Scientist: The target is the cyanophage baseplate Pam3 plug gp18 domain-containing protein, or one domain of it: MDYEIPLNFGNQKFNIKLGTTQYKLQLIYRAEQWYLDIFDNAENPLIAGLPMLVGDNLLVQHQHIIKGALYVLNTNEDESQTFSDLSTRIKLFWSDT

The starting nanobody is: QLQLVESGGGLVQAGGSMRLSCAASGSIAGYYVGWHRQAPGKQRELVAAIVRGFTNYDDSVKGRFTISRDNTKNTVYLQMNSLKVEDTAVYYCARRAEPNTLEYYWGQGTQVTVSS

A model of the two together, with the target as the first chain:
Amino acid sequence: MDYEIPLNFGNQKFNIKLGTTQYKLQLIYRAEQWYLDIFDNAENPLIAGLPMLVGDNLLVQHQHIIKGALYVLNTNEDESQTFSDLSTRIKLFWSDT
Amino acid sequence: QLQLVESGGGLVQAGGSMRLSCAASGSIAGYYVGWHRQAPGKQRELVAAIVRGFTNYDDSVKGRFTISRDNTKNTVYLQMNSLKVEDTAVYYCARRAEPNTLEYYWGQGTQVTVSS
Repeated sequence: MDYEIPLNFGNQKFNIKLGTTQYKLQLIYRAEQWYLDIFDNAENPLIAGLPMLVGDNLLVQHQHIIKGALYVLNTNEDESQTFSDLSTRIKLFWSDT
Repeated sequence: QLQLVESGGGLVQAGGSMRLSCAASGSIAGYYVGWHRQAPGKQRELVAAIVRGFTNYDDSVKGRFTISRDNTKNTVYLQMNSLKVEDTAVYYCARRAEPNTLEYYWGQGTQVTVSS
């Protein structure tokens, strides 16, 4: 299954099903960059501080924890990130194949 | 050293359509690829990007431009419809060099001129 993860304006934490598993995702803006934290359904931290950078699968070094892929697209020319870019110029996508 | 060659640019009337191609000398599968443009006297801007099948667009072209790729031909396309005079620019394709770097391979660019 390949789909866009819907994001809202601002720092946020929400439940989402990725593949067959329920997770909680947290998006936090700090130090001029967006970061992603991932928790299990019981709010235990699984992966923390993933920079929301364009390029390869964010989970490449975490396959033993979460099997799947997260991709970021950023339409800022210099890949810069502002607080207001989340959900607009910066989007997050899931793929499990 | 990856080479990128843009083609398909030229002169077109406003309201018209044009398809740009970016042929790579190596693989584009799985790589982040973008179409950028720079008009005279303006800063270069990213207009469309693709990674795998996921796409995103600058608001100024959303609904008019479509980025796509053919991995078997190592080619990325930009279909441009409903062209406006403000779309006049040199268009460049760029592929991210390697995962976890900020470097890109750039093409030489192709001129697109939209006349009223």

Where do they meet?

Colleague: On target strands carrying Tyr71, Leu73 and Phe93, which the binder's CDR2 covers, and on acidic target loops, where its framework meets Glu77 and its CDR3 meets Asp56 and Glu79. Numbering is sequential along each chain, not an antibody scheme. All structures and binding verdicts here are computed, not measured.

Scientist: Call the running best the reference. What do the binder changes Thr55→Phe and Asn56→Thr do?

Colleague: Predicted affinity falls steeply. Binder Asn56 lies against target Leu73, Thr75 and Lys91 and hydrogen-bonds to the backbone of target Arg89, while Thr55 is peripheral. The mutant cannot be placed reliably, and either change could be responsible.

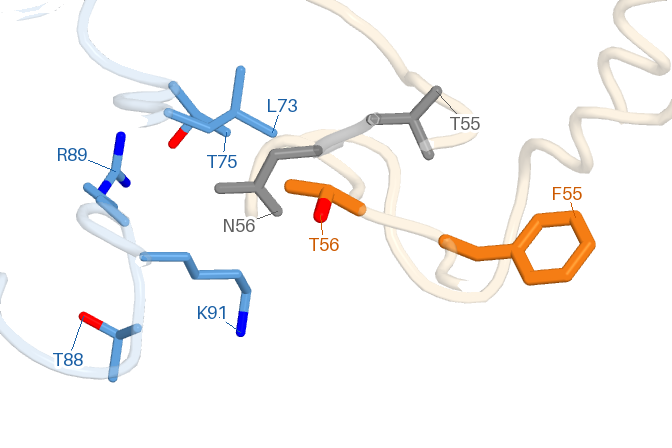
Asn56→Thr and Thr55→Phe near target Leu73, Thr75 and Lys91, with old side chains gray, new ones orange and target residues blue. These views use one predicted model apiece and draw its polar contacts as dashes; the description keeps to bonds found in a majority of the models.

Scientist: And Arg52→Lys, Asp58→Ser and Tyr104→Arg?

Colleague: That mutant scores level with the reference, still the starting design. Lys52 preserves arginine's contacts with target Tyr71, Ser95 and Thr97. Ser58 gives up a salt bridge to target Arg89 while Arg104 forms one with target Glu79, so the effects may cancel or simply be small.

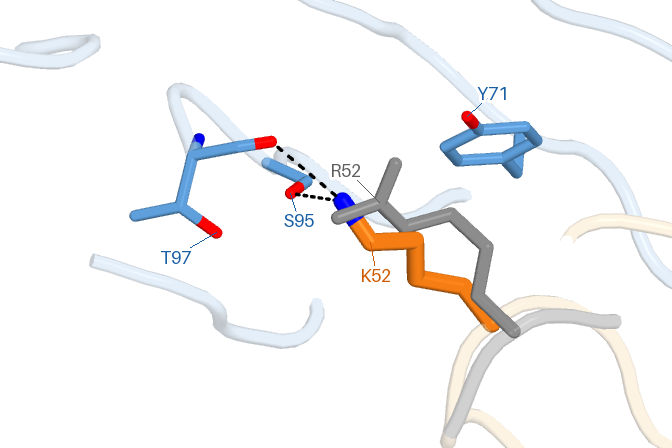
Arg52→Lys beside target Tyr71, Ser95 and Thr97.

Scientist: What about Asn56→Tyr, Pro99→His and Leu102→Asn?

Colleague: They are strongly disfavored by the calculation, and no dependable pose emerges. A ring may be too bulky where Asn56 fits against the target, though replacing Pro99, which rests on target Asp56, or Leu102 could also matter.

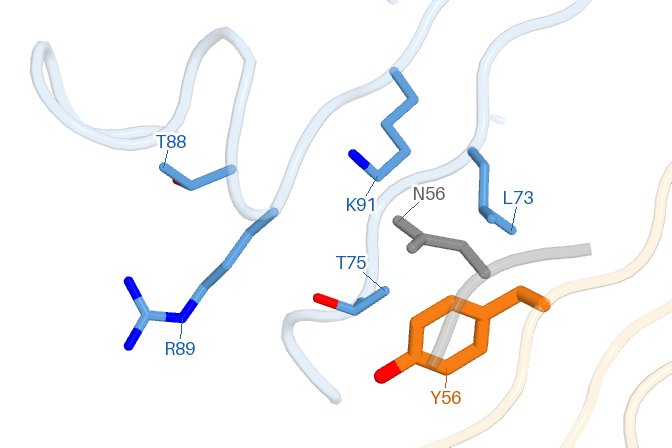
Asn56→Tyr among target Leu73, Thr75, Arg89 and Lys91.

Scientist: Arg52→Ser, Arg96→His and Tyr104→Val?

Colleague: This mutant scores far below the reference. Binder Arg96 and Tyr104 hold target Glu79 by a salt bridge and a hydrogen bond. The new arrangement is uncertain, but mostly neutral histidine and nonpolar valine seem poor partners for a carboxylate.

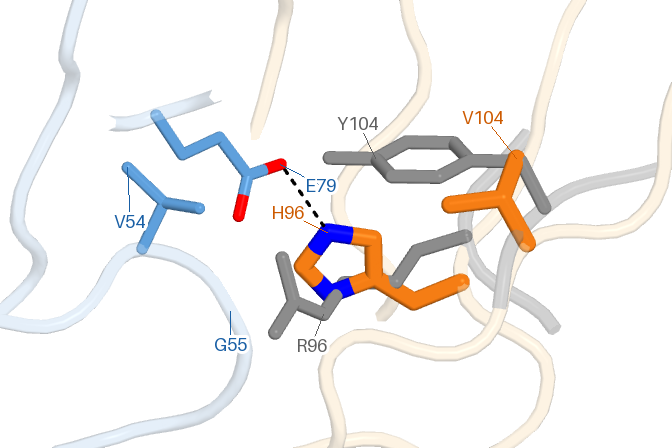
Arg96→His and Tyr104→Val with target Val54 and Glu79.

Scientist: How do Tyr32→Phe, Ile50→Asn and Phe54→Ile fare?

Colleague: They underperform badly in silico, leaving no trustworthy placement. Binder Phe54 spans target Asp2, Tyr71, Phe93 and Ser95, a partly aromatic surface that probably suits a flat ring better than isoleucine. The other changes remove a hydroxyl and make a hydrophobic position polar, so the cause is unresolved.

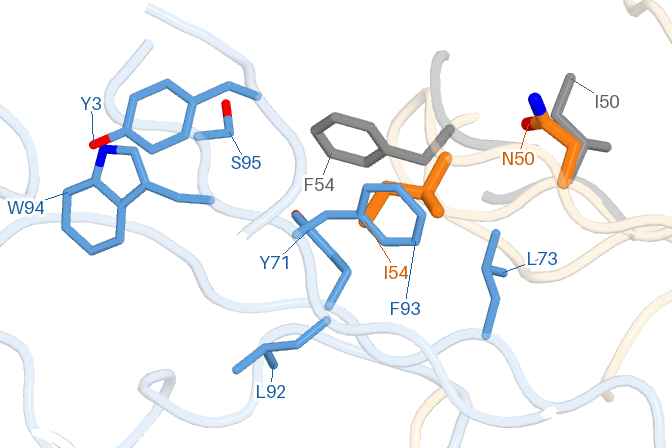
Phe54→Ile and Ile50→Asn, laid onto the reference pose, near target Tyr71, Leu73 and Phe93.

Scientist: And Asn100→Gly with Leu102→Arg?

Colleague: Predicted affinity rises sharply, and this mutant becomes the reference. Asn100 has no stable partner, whereas the Gly100 backbone hydrogen-bonds to target Asp56. Leu102 only grazes target Glu79, but Arg102 forms a salt bridge with it. Positive charge plausibly suits this acidic loop, although both changes may contribute.

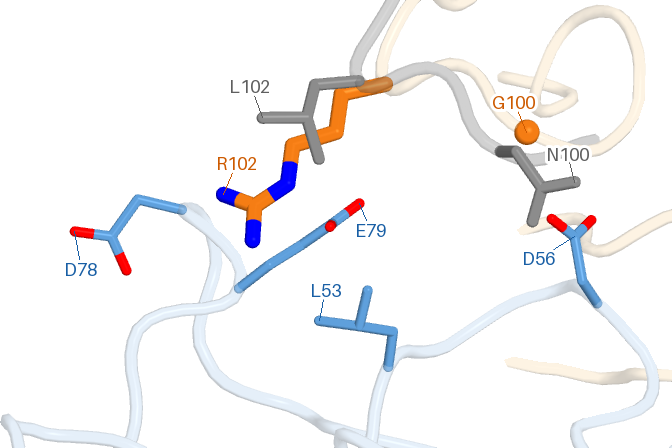
Leu102→Arg and Asn100→Gly with target Asp56, Asp78 and Glu79.

Scientist: What about Arg52→Asp, Tyr57→Leu and Pro99→Leu?

Colleague: The mutant scores below the reference. Asp52 still leans on target Tyr71 but brings negative charge close to target Asp2. That repulsion may outweigh the added packing of Leu99 on target Asp56 and of binder Phe54 on target Trp94.

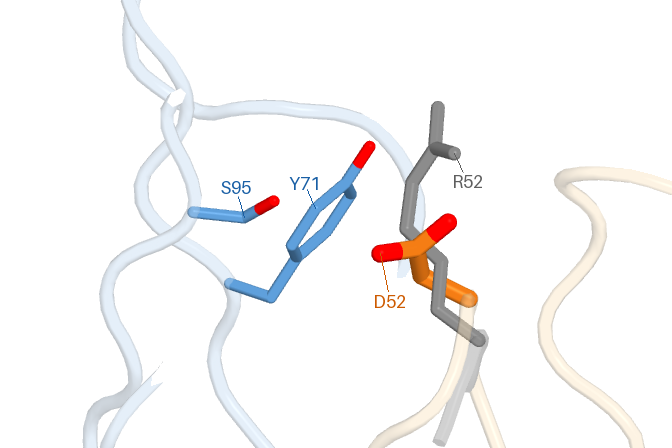
Arg52→Asp beside target Tyr71 and Ser95.

Scientist: Tyr32→Met, Phe54→Lys and Arg102→His?

Colleague: Predicted affinity falls a long way, and the pose is unresolved. The changes remove the Phe54 ring, the Arg102 charge facing target Glu79, and the Tyr32 side chain beside target Val54, Gly55 and Leu73. Any of these losses could count.

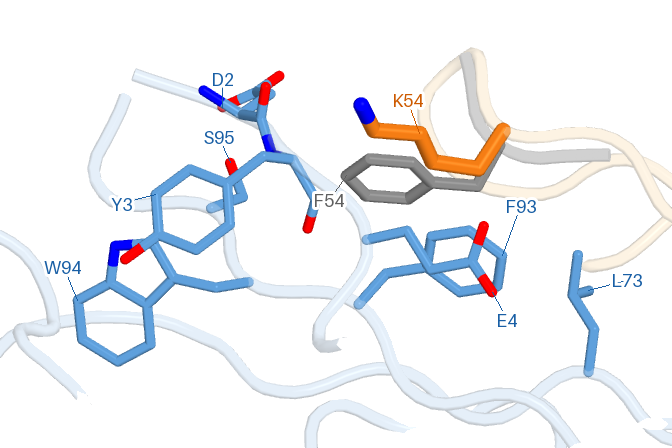
Phe54→Lys, superimposed on the reference pose, near target Asp2, Tyr3 and Phe93.

Scientist: How about Tyr32→His, Thr55→Val and Asn56→His?

Colleague: The calculation heavily disfavors them and gives no reliable complex. In the reference, Tyr32 hydrogen-bonds to the target backbone at Asn74, and Asn56 does so at Thr88 and Arg89. Histidine may not reproduce that geometry, and a ring at 56 may again be crowded.

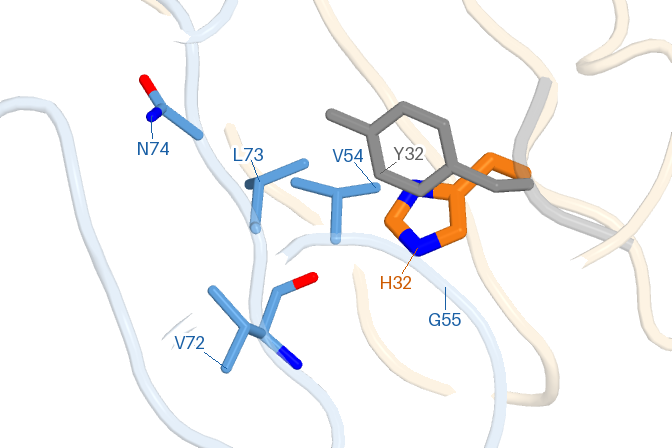
Tyr32→His with target Val54, Gly55, Leu73 and Asn74.

Scientist: And Asn56→Val with Gly100→Arg?

Colleague: Predicted affinity is about unchanged, so the reference stays. Val56 loses the hydrogen bonds to the target backbone but keeps asparagine's packing and adds target Phe93, suggesting that compact packing can suffice. Arg100 loses the bond to target Asp56, which hints that Arg102 matters more than Gly100.

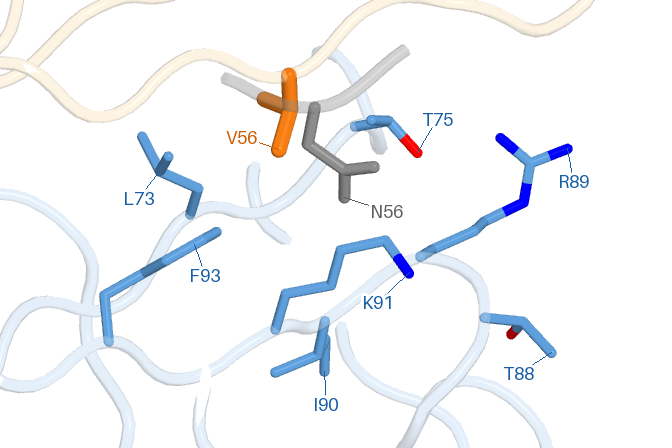
Asn56→Val among target Leu73, Thr75, Lys91 and Phe93.

Scientist: Ile50→Leu and Gly100→Ser?

Colleague: They perform much like the reference in silico and are not kept. Either side chain at 50 only brushes target Leu73. Ser100 lacks the bond to target Asp56, which again looks dispensable.

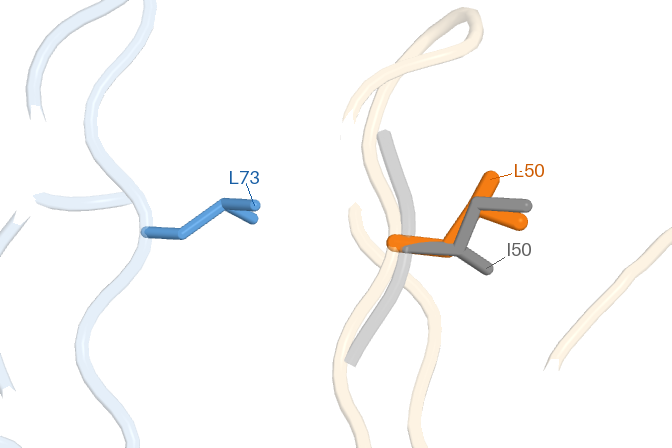
Ile50→Leu beside target Leu73.

Scientist: What happens with Ile50→Asn, Tyr57→Pro and Asp58→Glu?

Colleague: Predicted affinity falls. Glu58 keeps the charge but loses the salt bridge to target Arg89, while positions 50 and 57 remain marginal. Binder Tyr32, His36 and Arg96 also lose contacts. Since Ser58 is tolerated, proline or the polar Asn50 may be unsettling the binder's shape.

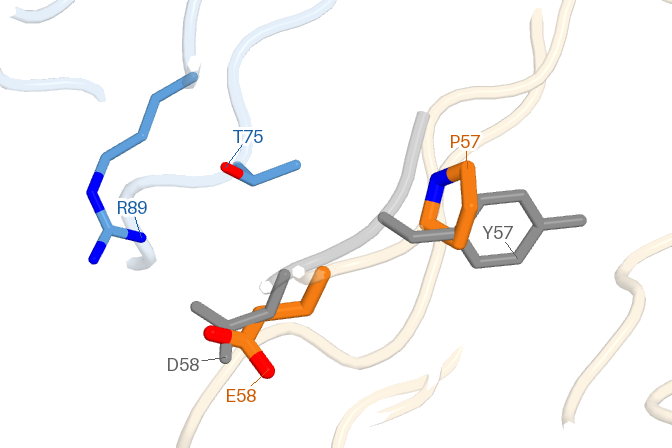
Asp58→Glu and Tyr57→Pro near target Thr75 and Arg89.

Scientist: And Tyr32→Leu, Val51→Ile and Gly53→Ser?

Colleague: This mutant outperforms the reference in silico and replaces it. Leu32 stays against target Val54 and Gly55 but lets go of Leu73 and Asn74. The larger Ile51 reaches target Gly55 as well as Tyr71 and Leu73, and Ser53 adds a hydrogen bond to target Asp2. Together these gains may repay the losses.

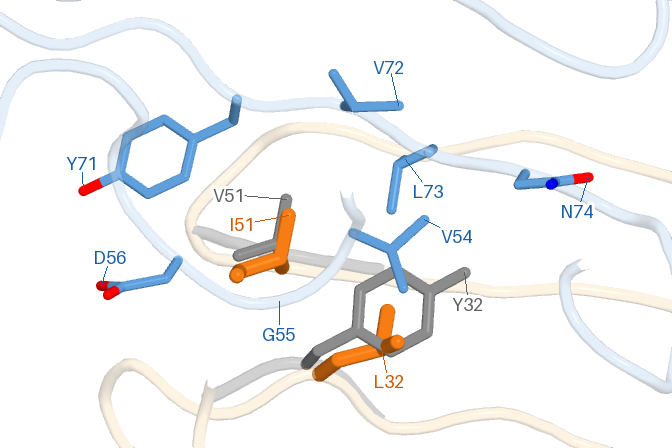
Tyr32→Leu and Val51→Ile with target Val54, Gly55, Tyr71 and Leu73.

Scientist: Arg52→Val, Asp58→Gln and Tyr104→Lys?

Colleague: The calculation has no clear preference, and the reference stands. Val52 keeps the packing on target Tyr71 without the hydrogen bonds to Ser95 and Thr97. Gln58 drops the salt bridge to target Arg89, perhaps offset by one between Lys104 and target Glu79.

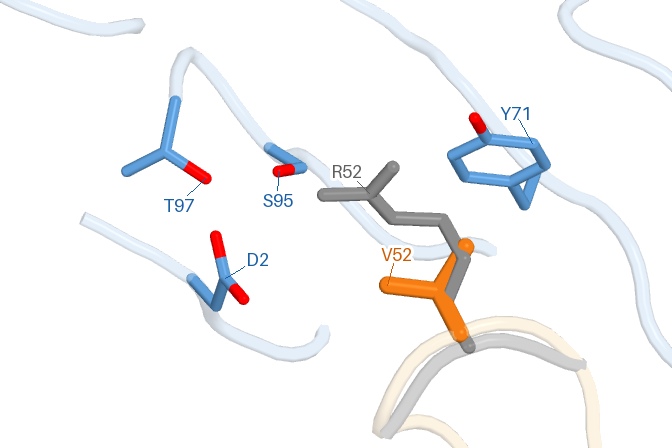
Arg52→Val near target Asp2, Tyr71, Ser95 and Thr97.

Scientist: What about Arg52→Gln, Phe54→Ile and Tyr57→Phe?

Colleague: They score far below the reference. Gln52 loses arginine's hydrogen bonds, Ile54 no longer reaches target Ser95, and packing thins at binder Leu32, Ile51 and Asn56. Because Val52 manages without those bonds and position 57 hardly meets the target, the missing ring at 54 is the likeliest cause.

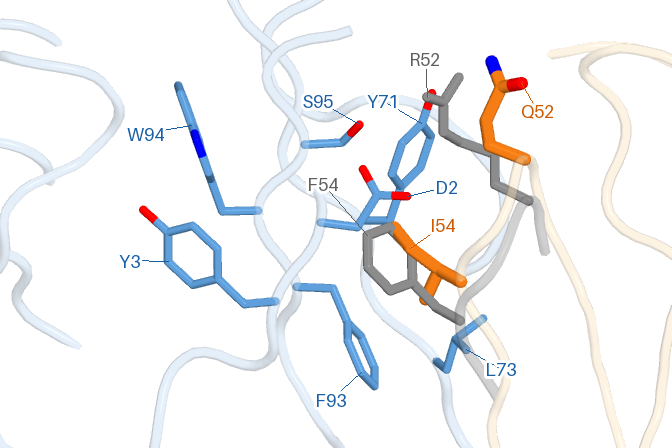
Phe54→Ile and Arg52→Gln with target Tyr71, Phe93 and Ser95.

Scientist: And Arg52→Phe with Arg102→Leu?

Colleague: Predicted affinity falls sharply. In this reference, Arg102 hydrogen-bonds to the backbone of target Asp78, which a leucine side chain cannot do. Phe52 retains only the packing on target Tyr71, and binder Ile51 and Ser53 lose their added contacts. The result fits a preference for arginine at 102 without isolating it.

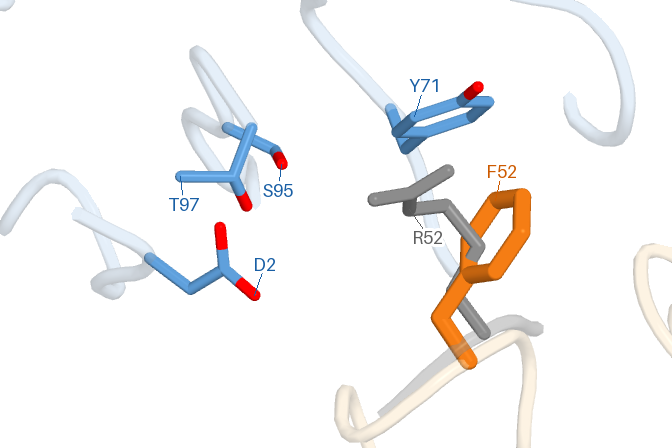
Arg52→Phe beside target Tyr71, Ser95 and Thr97.

Scientist: Arg52→Trp, Thr55→His and Tyr57→Glu?

Colleague: The mutant scores about even with the reference and is not carried forward. Trp52 both rests on and hydrogen-bonds to target Tyr71, while His55 and Glu57 stay at the fringe. A large ring is thus tolerated at 52, pointing to Arg102→Leu as the probable cause of the previous fall.

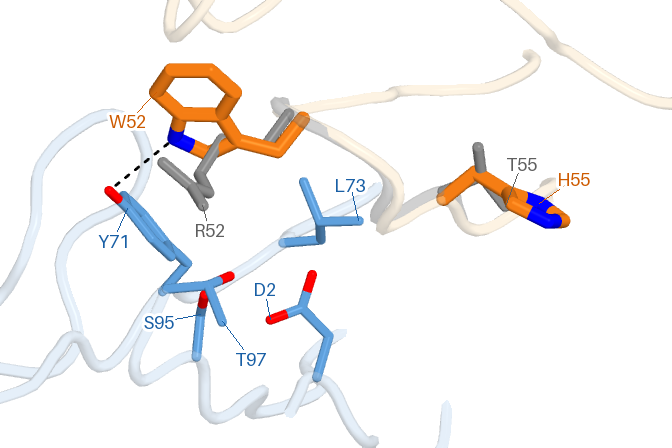
Arg52→Trp and Thr55→His near target Tyr71, Leu73 and Ser95.

Scientist: How do Val33→Met, Ala49→Leu and Tyr104→Asn fare?

Colleague: They are favored by the calculation, and all are kept. Leu49 settles against target Leu73, which alanine scarcely reaches, so better hydrophobic filling is a plausible reason. Neither residue at 33 makes lasting contact with the target. Asn104 gives up the hydrogen bond to target Glu79, and binder Ser53 loses its bond to target Asp2, while binder Arg52 and Asn56 gain hydrogen bonds.

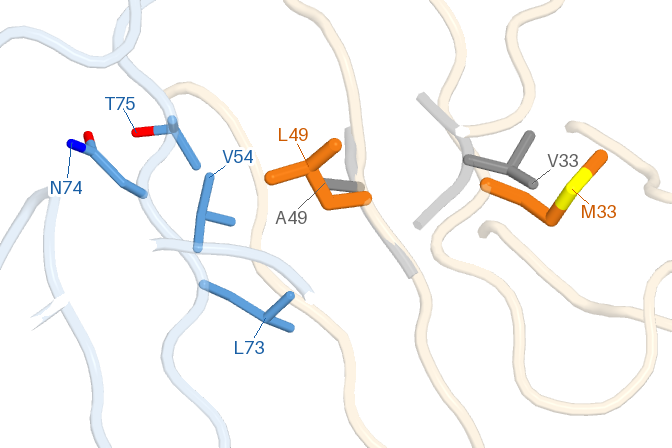
Ala49→Leu and Val33→Met with target Val54, Leu73 and Thr75.

Scientist: Which design ranks highest overall?

Colleague: That one, with predicted affinity far above the start and a confidently modelled interface. It carries Tyr32→Leu, Val33→Met, Ala49→Leu, Val51→Ile, Gly53→Ser, Asn100→Gly, Leu102→Arg and Tyr104→Asn.

Its sequence is: QLQLVESGGGLVQAGGSMRLSCAASGSIAGYLMGWHRQAPGKQRELVALIIRSFTNYDDSVKGRFTISRDNTKNTVYLQMNSLKVEDTAVYYCARRAEPGTRENYWGQGTQVTVSS

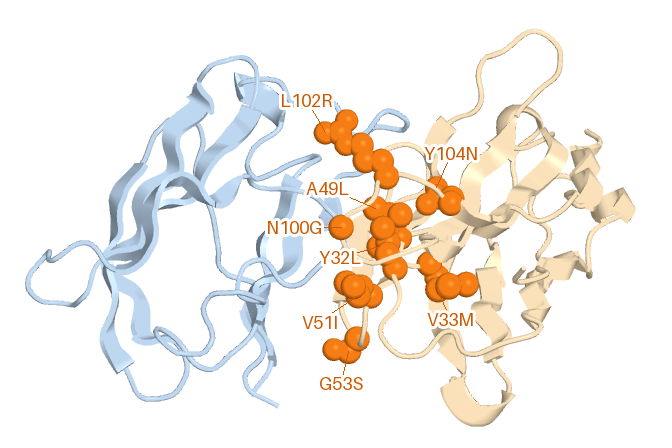
The final complex, target pale blue and binder pale orange, with side chains that differ from the start as orange spheres.

Scientist: So what does this target want from a binder?

Colleague: The changes come in groups, so individual roles are inferred. Over the target's Tyr71, Leu73 and Phe93, the predictions favor an aromatic ring at binder position 54, substantial aliphatic side chains at 49 and 51, and a compact asparagine or valine at 56, with leucine acceptable at 32. At the acidic loop, they favor binder Arg102 and Arg96 facing target Glu79. Binder His36, Arg44 and Leu46 hold target Glu77, though they are never varied.

Binder positions 52, 58, 100 and 104 accept several kinds of side chain. The predictions disfavor combinations that remove Phe54, Arg96 or Arg102, or that put a ring at 56, asparagine at 50, proline at 57, or a negative charge at 52 beside target Asp2.